Mutations in a nanobody designed against phosphoglycerate kinase

Target, phosphoglycerate kinase: MGLDMYAYATADTFDAEVDFIPKTAAEIAYWRKHPNLHGWMEKLYYAKGGHDIDFNCANVALTVEDLDRLEADIRAKALPFTEGFFFGESDGSEVEGDLAFIVAARAAIVEGKTVFYTAWW

Starting nanobody, numbered sequentially: QVQLQESGGGLVQPGGSLRLSCAASGSTVDIYYRGWYRQAPGKQREQVATIDEDGDAYYADSVKGRFTISRDNAKNTVYLQMNSLKPEDTAVYYCNAVYLNENGLPRKSWGQGTQVTVSS

Here is the predicted structure of the unmutated complex.
């Protein structure tokens, strides 16, 4: 039991950046118990009008503009402090993996794919 | 898609007991775990109890020793036995199910909720 976090790339297209249902997707990143990244994604999700009550098994798309802001926040050590019973703690060791995700996500967008984040616990 | 229906809520005096049920119907995709959550007025929804596919259960600290989650696979139903109820247990109780769809993507379903009120 614990926070599992995924980023995917999909060739599916959607009319919305939240709460869409992809038919196919390829995993491009995985994290376990990195709550400060999850909290950043949760803020993005609700800012885009997400309807899910606890951001569990809900999808949020990441645009190039979102990735630019995320990368800046990662490098500035400005991910929001986030806690939850199953979430564990972010301890700073995640930065290399976070930046590797940014590289993979930008590449997927250049290929014409939609990048999205989801998590469950 | 998995559809969920709760039942068993109601009004009970402090120290009393209730048993909630959550029947699942619809798609036969694998369900990885089932849970009970609650939301009191003016508060965020919180996890109360979960049971995974192996039958292992987790409980929030506030309900440990008083609540028991259980599962009847033949009926596709999970239960929440609530004993020694306190006024602070008053909330709408929701069940959920978390599963992977046919493409390996996580999905969840929620019930409509059932009210539990603990009052003199």
């Amino acid at each position: 039991m614990g926070l599992d976090m995924y980023a995917y790339a999909t060739a599916d297209t959607f009319d919305a950046e939240v709460d869409f249902i992809p038919k196919t997707a390829a995993e491009i990143a995985y994290w376990r118990k990195h709550p400060n990244l999850h909290g950043w994604m949760e803020k993005l999700y609700y800012a885009k009008g997400g309807h899910d009550i606890d951001f569990n098994c809900a999808n949020v798309a990441l645009t190039v503009e979102d990735l630019d802001r995320l990368e800046a926040d990662i490098r500035a050590k400005a991910l929001p402090f986030t806690e939850g019973f199953f979430f564990g703690e972010s301890d700073g060791s995640e930065v290399e993996g976070d930046l590797a995700f940014i590289v993979a996500a930008r590449a997927a967008i250049v290929e014409g794919k939609t990048v999205f984040y989801t998590a469950w616990w | 898609q998995v559809q969920l229906q709760e039942s068993g809520g109601g009004l009970v005096q402090p120290g009393g007991s209730l048993r909630l049920s959550c029947a699942a119907s619809g798609s036969t995709v694998d369900i990885y775990y089932r849970g009970w959550y609650r939301q009191a007025p003016g508060k965020q929804r919180e996890q109360v109890a979960t049971i995974d596919e192996d039958g292992d259960a987790y409980y929030a600290d506030s309900v440990k020793g008083r609540f028991t989650i259980s599962r009847d696979n033949a009926k596709n139903t999970v239960y929440l036995q609530m004993n020694s109820l306190k006024p602070e247990d008053t909330a709408v109780y929701y069940c959920n199910a978390v599963y992977l769809n046919e493409n390996g993507l996580p999905r969840k379903s929620w019930g409509q909720g059932t009210q539990v009120t603990v009052s003199s």

All structures and effects described here are computed and do not come from experiment.

Step 1. The P106D/R107K variant shows a predicted loss in affinity. In the parent's CDR3, P106 rests on target W120, while R107 only grazes the target. The variant cannot be placed reliably, possibly because a charged aspartate suits the tryptophan ring less well than proline does. The starting design remains the parent.

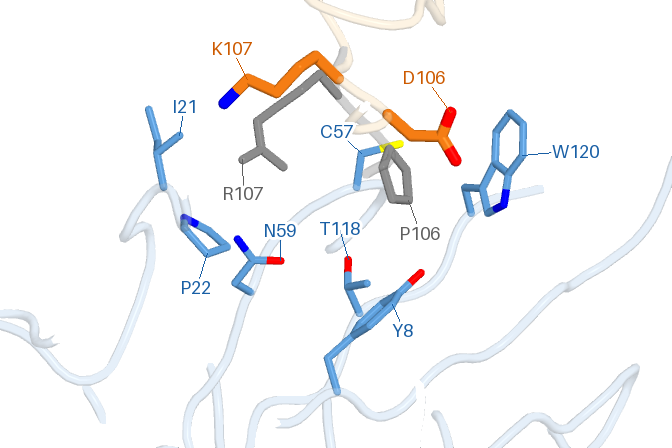
P106D and R107K overlaid on the parent's pose, with old side chains gray, new ones orange and target residues, including I21, C57 and W120, blue. Each close-up shows one of several predicted models, with close polar atoms joined by dashes; only those that persist from model to model count as bonds in the text.

Step 2. For predicted binding, Y58T with L100D is harmful. Y58 in CDR2 lies against target M1, F85 and F86, and L100 in CDR3 against target W120. No dependable pose emerges, perhaps because both mutations offer less nonpolar surface to these hydrophobic residues. Neither is kept.

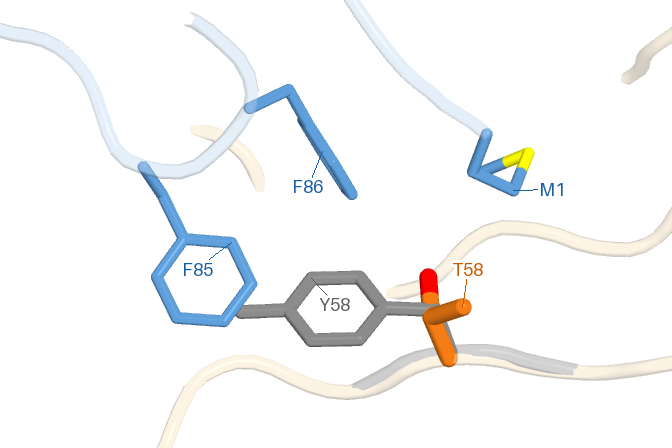
Y58T overlaid on the parent's pose, near target M1, F85 and F86.

Step 3. Y58E with P106L probably lowers affinity, according to the prediction. The pair replaces the aromatic ring on target M1, F85 and F86 and the rigid proline on target W120. The new contacts are unresolved, so the cause is unclear, and the parent stands.

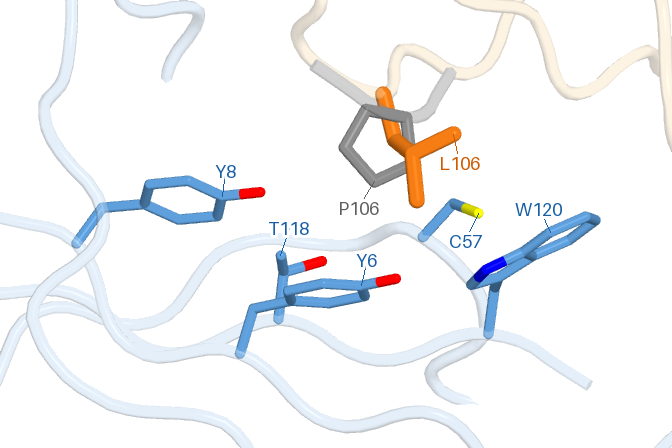
P106L with target Y6, C57, T118 and W120.

Step 4. For Y58E, V98K and L105F, the prediction is weakened binding relative to the parent. Besides changing CDR2, the set alters two CDR3 contacts: V98 on target C57 and W120, and L105 on target Y8, P22 and A25. The variant has no reliable pose to explain the loss and is dropped.

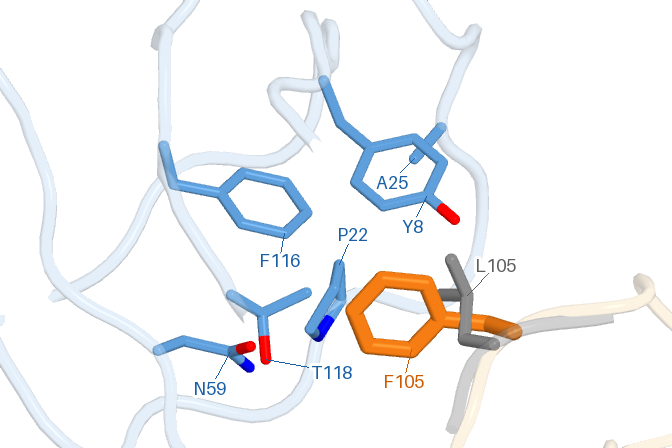
L105F with target Y8, P22, A25 and F116.

Step 5. Computationally, the binder carrying L105F and P106L binds less favorably than the parent. These adjacent CDR3 positions meet target Y8, P22, A25 and W120. Enlarging both while removing proline's backbone constraint may disturb the loop, although the variant's placement is too uncertain to tell. The parent is retained.

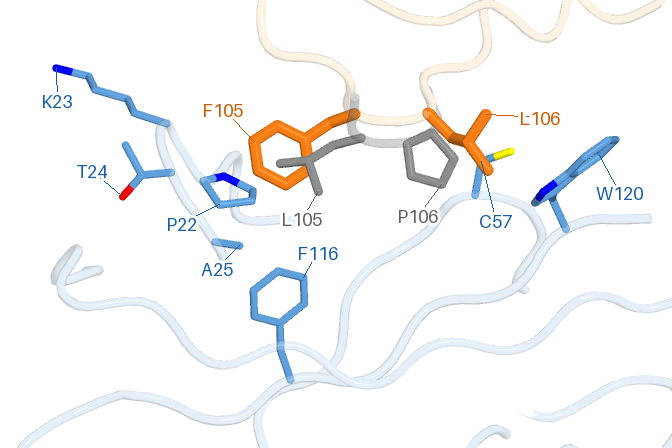
L105F and P106L with target P22 to A25, C57 and W120.

Step 6. Once Y32H and L105F are introduced, the modelled interaction strengthens. H32 in CDR1 stays on target W120. F105 keeps the leucine's contacts with target Y8, P22 and A25 and adds T24, suggesting that a broad ring covers this patch better, though the histidine may also contribute. Binder Y33 gains a hydrogen bond to target N56, while binder N103 leaves target K23. This variant becomes the parent.

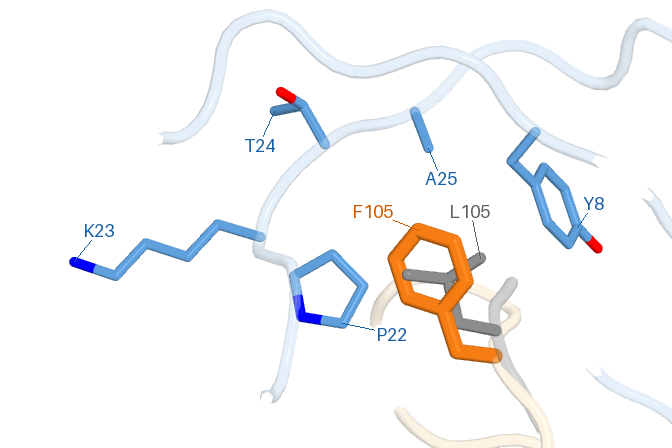
L105F with target Y8 and P22 to A25.

Step 7. The Y58E/P106L variant of this parent shows a large predicted loss in affinity. Before mutation, Y58 contacts target M1 and F86, and P106 contacts target C57, T118 and W120. As in step 3, the pair yields no trustworthy pose and is discarded.

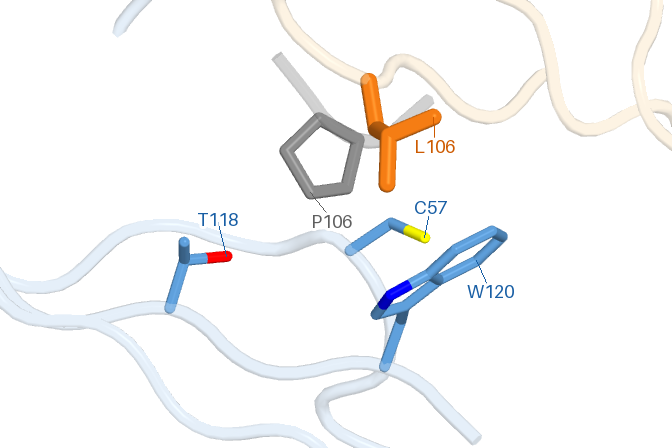
P106L with target C57, T118 and W120.

Step 8. For predicted binding, the combination of D56N, Y58E and L100R is highly beneficial. R100 preserves the packing on target W120 and adds a hydrogen bond to target Y6, plausibly because arginine combines a long aliphatic stem with a polar tip. E58 still meets target M1 and F86, and binder N56 now brushes M1. Binder Y33 moves its hydrogen bond from target N56 to the target G2 backbone. The three mutations share the credit and are carried forward.

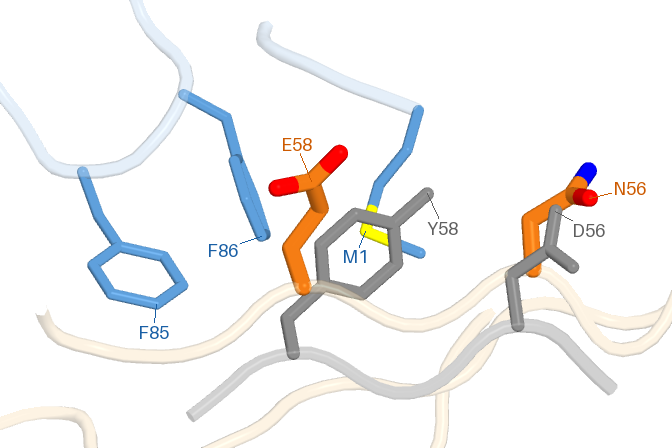
Y58E and D56N with target M1, F85 and F86.

Step 9. D52T with R107I is expected to lower affinity sharply. Binder D52 in CDR2 sits against target M1, and R107 only skims target I21 and C57. These modest contacts do not explain so large a loss, and the variant's pose is undetermined. The parent stays.

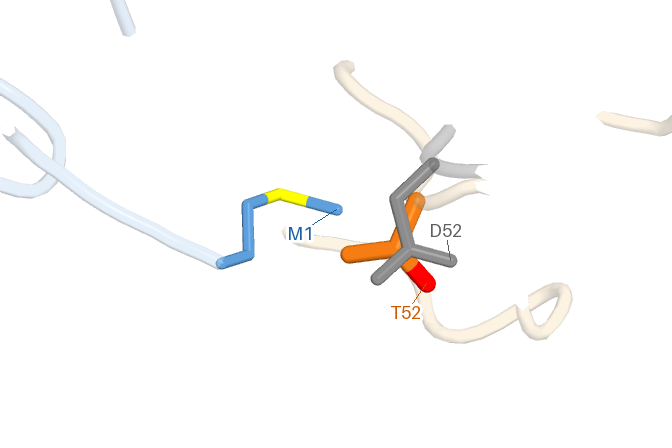
D52T overlaid on the parent's pose, beside target M1.

Step 10. For D52I and P106L, the prediction is greatly weakened binding. Branched hydrophobic residues replace the aspartate on target M1 and the proline on target C57, T118 and W120, and no clear binding arrangement results. With step 9, this hints that binder D52 matters. The pair is not kept.

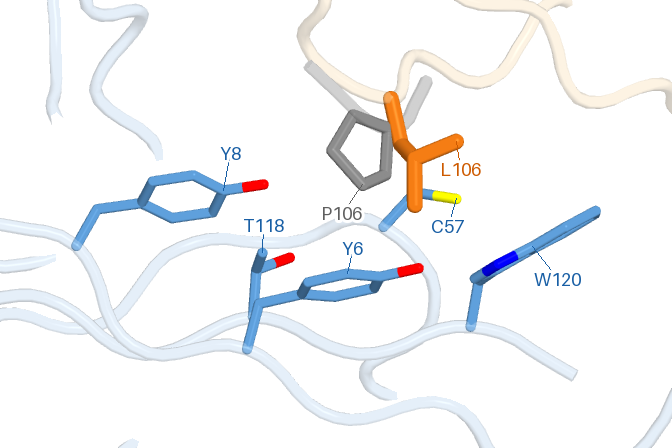
P106L with target Y6, Y8, C57, T118 and W120.

Step 11. Computationally, the binder carrying E58S and Y59F binds less favorably than the parent. S58 touches target F85 and F86 but gives up M1, perhaps because serine is too short to reach it. Binder position 59 stays at the fringe of target F85 with either ring. Binder Y33 loses its bond to target G2, and the parent is retained.

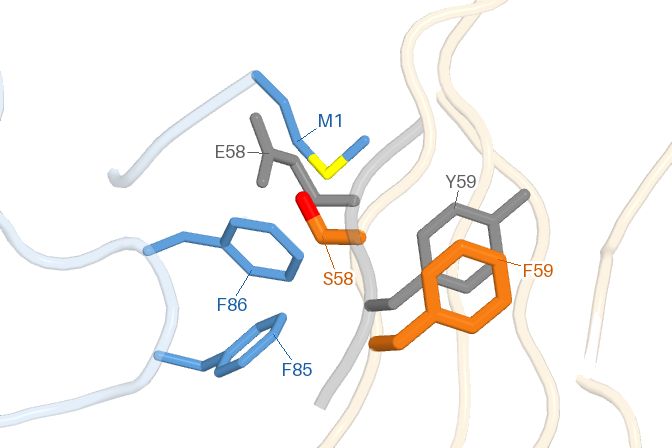
E58S and Y59F with target M1, F85 and F86.

Step 12. Once Y33R and R100G are introduced, the modelled interaction weakens. R33 in CDR1 keeps contact with target M1 and W121, moving its hydrogen bond from the backbone of target G2 to that of W121. G100, lacking a side chain, loses the bond to target Y6 and most contact with W120, which seems the likelier cost. Both mutations are dropped.

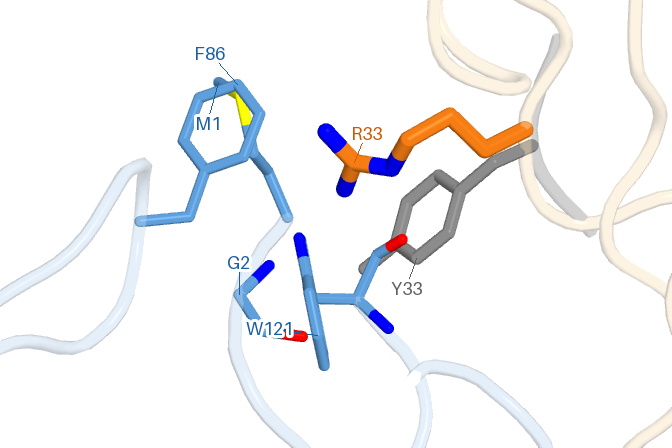
Y33R with target M1, G2, F86 and W121.

Step 13. The E58Y/R100L/F105L variant shows a large predicted loss in affinity. Each return to a starting residue sheds contacts: Y58 with target M1, L105 with target K23, T24 and A25, and L100 with target Y6, to which its side chain cannot hydrogen-bond. This supports the parent's three residues as a group, and they stay.

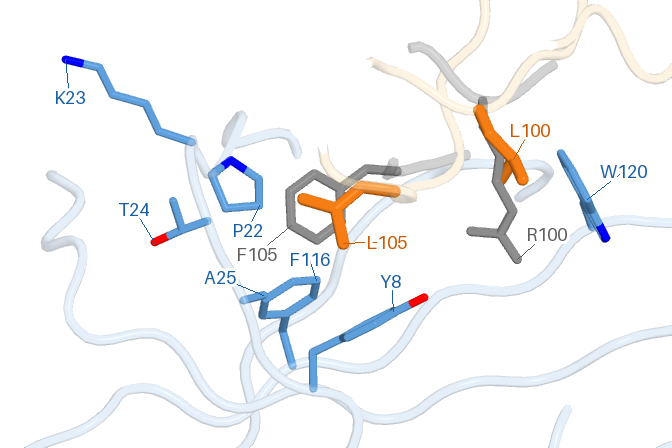
F105L and R100L with target Y8, P22 to A25 and W120.

Step 14. For predicted binding, the combination of N56S, R100K and K108W is very harmful. In the parent, K108 in CDR3 forms salt bridges with target D52 and D54 and a hydrogen bond to the target N56 backbone. Neutral tryptophan cannot replace that charge, and the shorter K100 may miss target Y6; binder N56 had little contact to lose. No reliable pose tests these inferences, and the set is discarded.

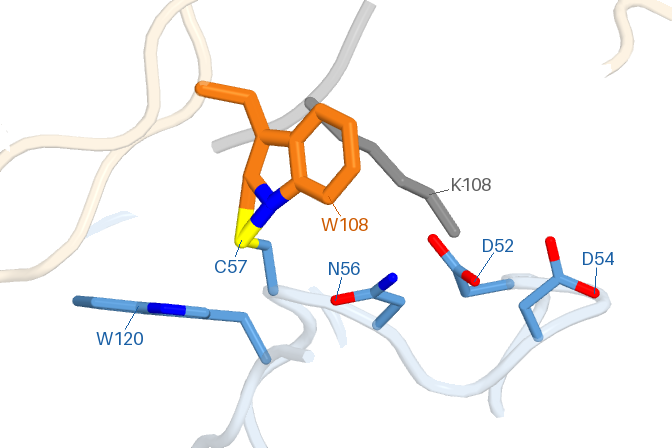
K108W with target D52, D54, N56 and C57.

Step 15. H32W, Y33W and F105L together are expected to lower affinity greatly. W32 reaches target M1 as well as W120, but W33 loses steady contact and L105 retreats from target K23, T24 and A25. The binder shifts, possibly to accommodate two bulky CDR1 rings, and its T50 and E58 leave target M1. The parent stands.

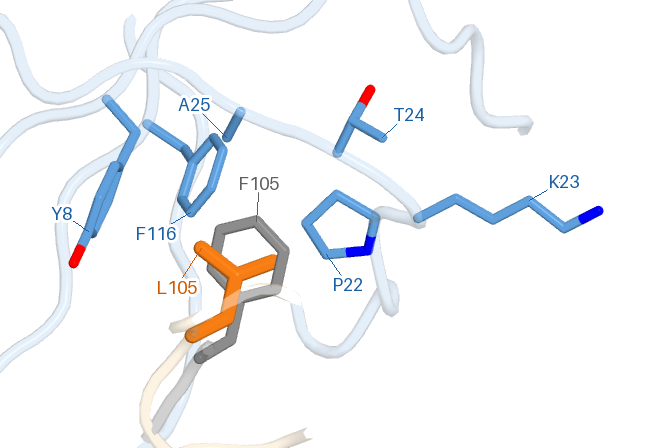
F105L with target Y8, P22 to A25 and F116.

Step 16. For H32N, V98R and P106L, the prediction is improved binding relative to the parent. N32 stays on target W120. R98 retains target C57 and W120 and adds a hydrogen bond to the W121 backbone, while binder Y33 trades target G2 and W121 for W120. L106 extends the proline's contacts to target Y6 and A119. Since P106L also appears in four losing variants, its value probably depends on the accompanying residues. All three mutations are carried forward.

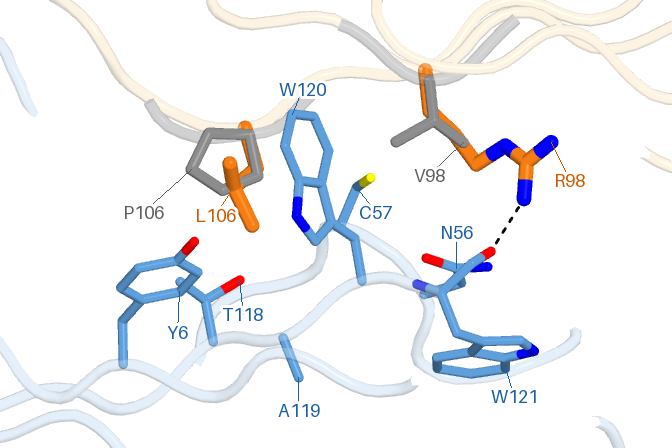
P106L and V98R with target Y6, C57 and T118 to W121.

Step 17. Computationally, the binder carrying D52I, N56I and K108H binds far less favorably than the parent. The isoleucines leave contact with target M1 much as before. H108 hydrogen-bonds to target D52 and the target N56 backbone, but the lysine's salt bridges disappear. Mostly uncharged histidine probably suits this acidic loop poorly, although the CDR2 mutations may add to the loss. The set is dropped.

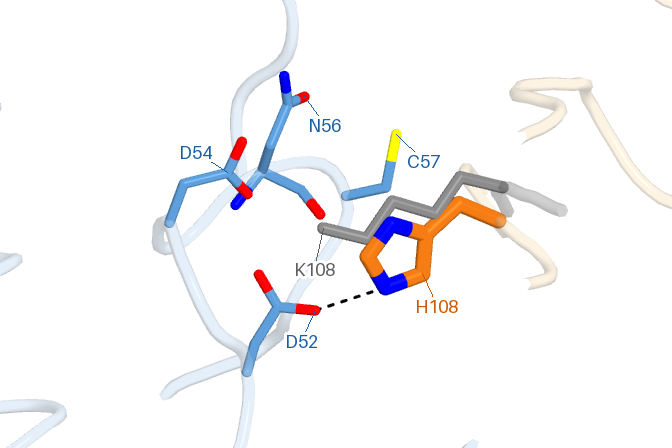
K108H with target D52, D54, N56 and C57.

Step 18. Once R98F, R100L and L106T are introduced, the modelled interaction weakens sharply. Phenylalanine and leucine cannot supply the arginines' hydrogen bonds to target W121 and Y6, and threonine offers less hydrophobic surface to target T118, A119 and W120. Any of these may matter, as the variant cannot be positioned with confidence. The parent is retained.

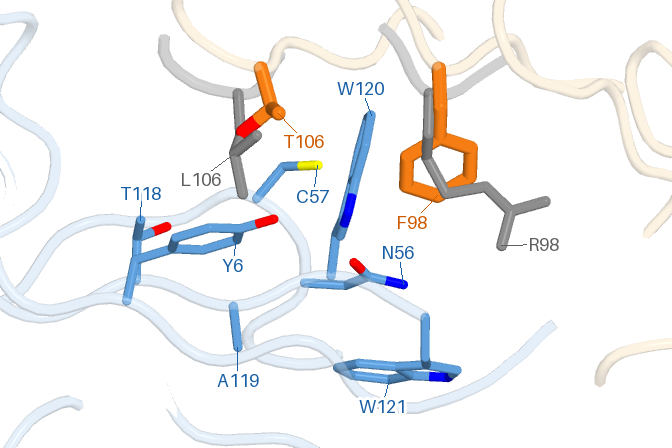
L106T and R98F with target Y6, C57 and T118 to W121.

The best design comes from step 16, has a confidently modelled interface and is predicted to bind far better than the start. It carries Y32N, D56N, Y58E, V98R, L100R, L105F and P106L.

Final sequence: QVQLQESGGGLVQPGGSLRLSCAASGSTVDINYRGWYRQAPGKQREQVATIDEDGNAEYADSVKGRFTISRDNAKNTVYLQMNSLKPEDTAVYYCNARYRNENGFLRKSWGQGTQVTVSS

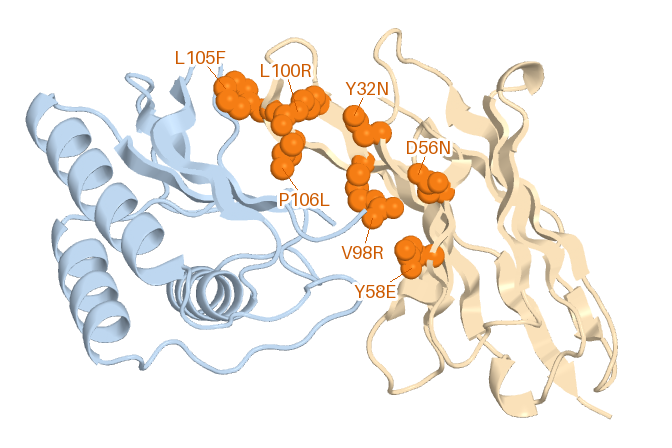
The final complex, with the target pale blue, the binder pale orange and side chains that differ from the start as orange spheres.

The predictions favor a binder that surrounds target W120 with positions 32, 33, 98, 100 and 106. Arginines at 98 and 100 both pack there while hydrogen-bonding to target W121 and Y6, respectively. Phenylalanine at 105 covers target Y8 and the P22 to A25 loop, and leucine at 106 is favored only alongside N32 and R98 among the combinations tried. Lysine at 108 supplies positive charge for target D52 and D54. Binder D52 and E58 hold target M1, while framework R45 and W110, never varied, rest on target I53.

The predictions disfavor variants that remove the charge at 108, shorten the side chains at 100 or 105, replace binder D52, or place tryptophans at both 32 and 33. Because every step changes several residues, these preferences are best supported as combinations.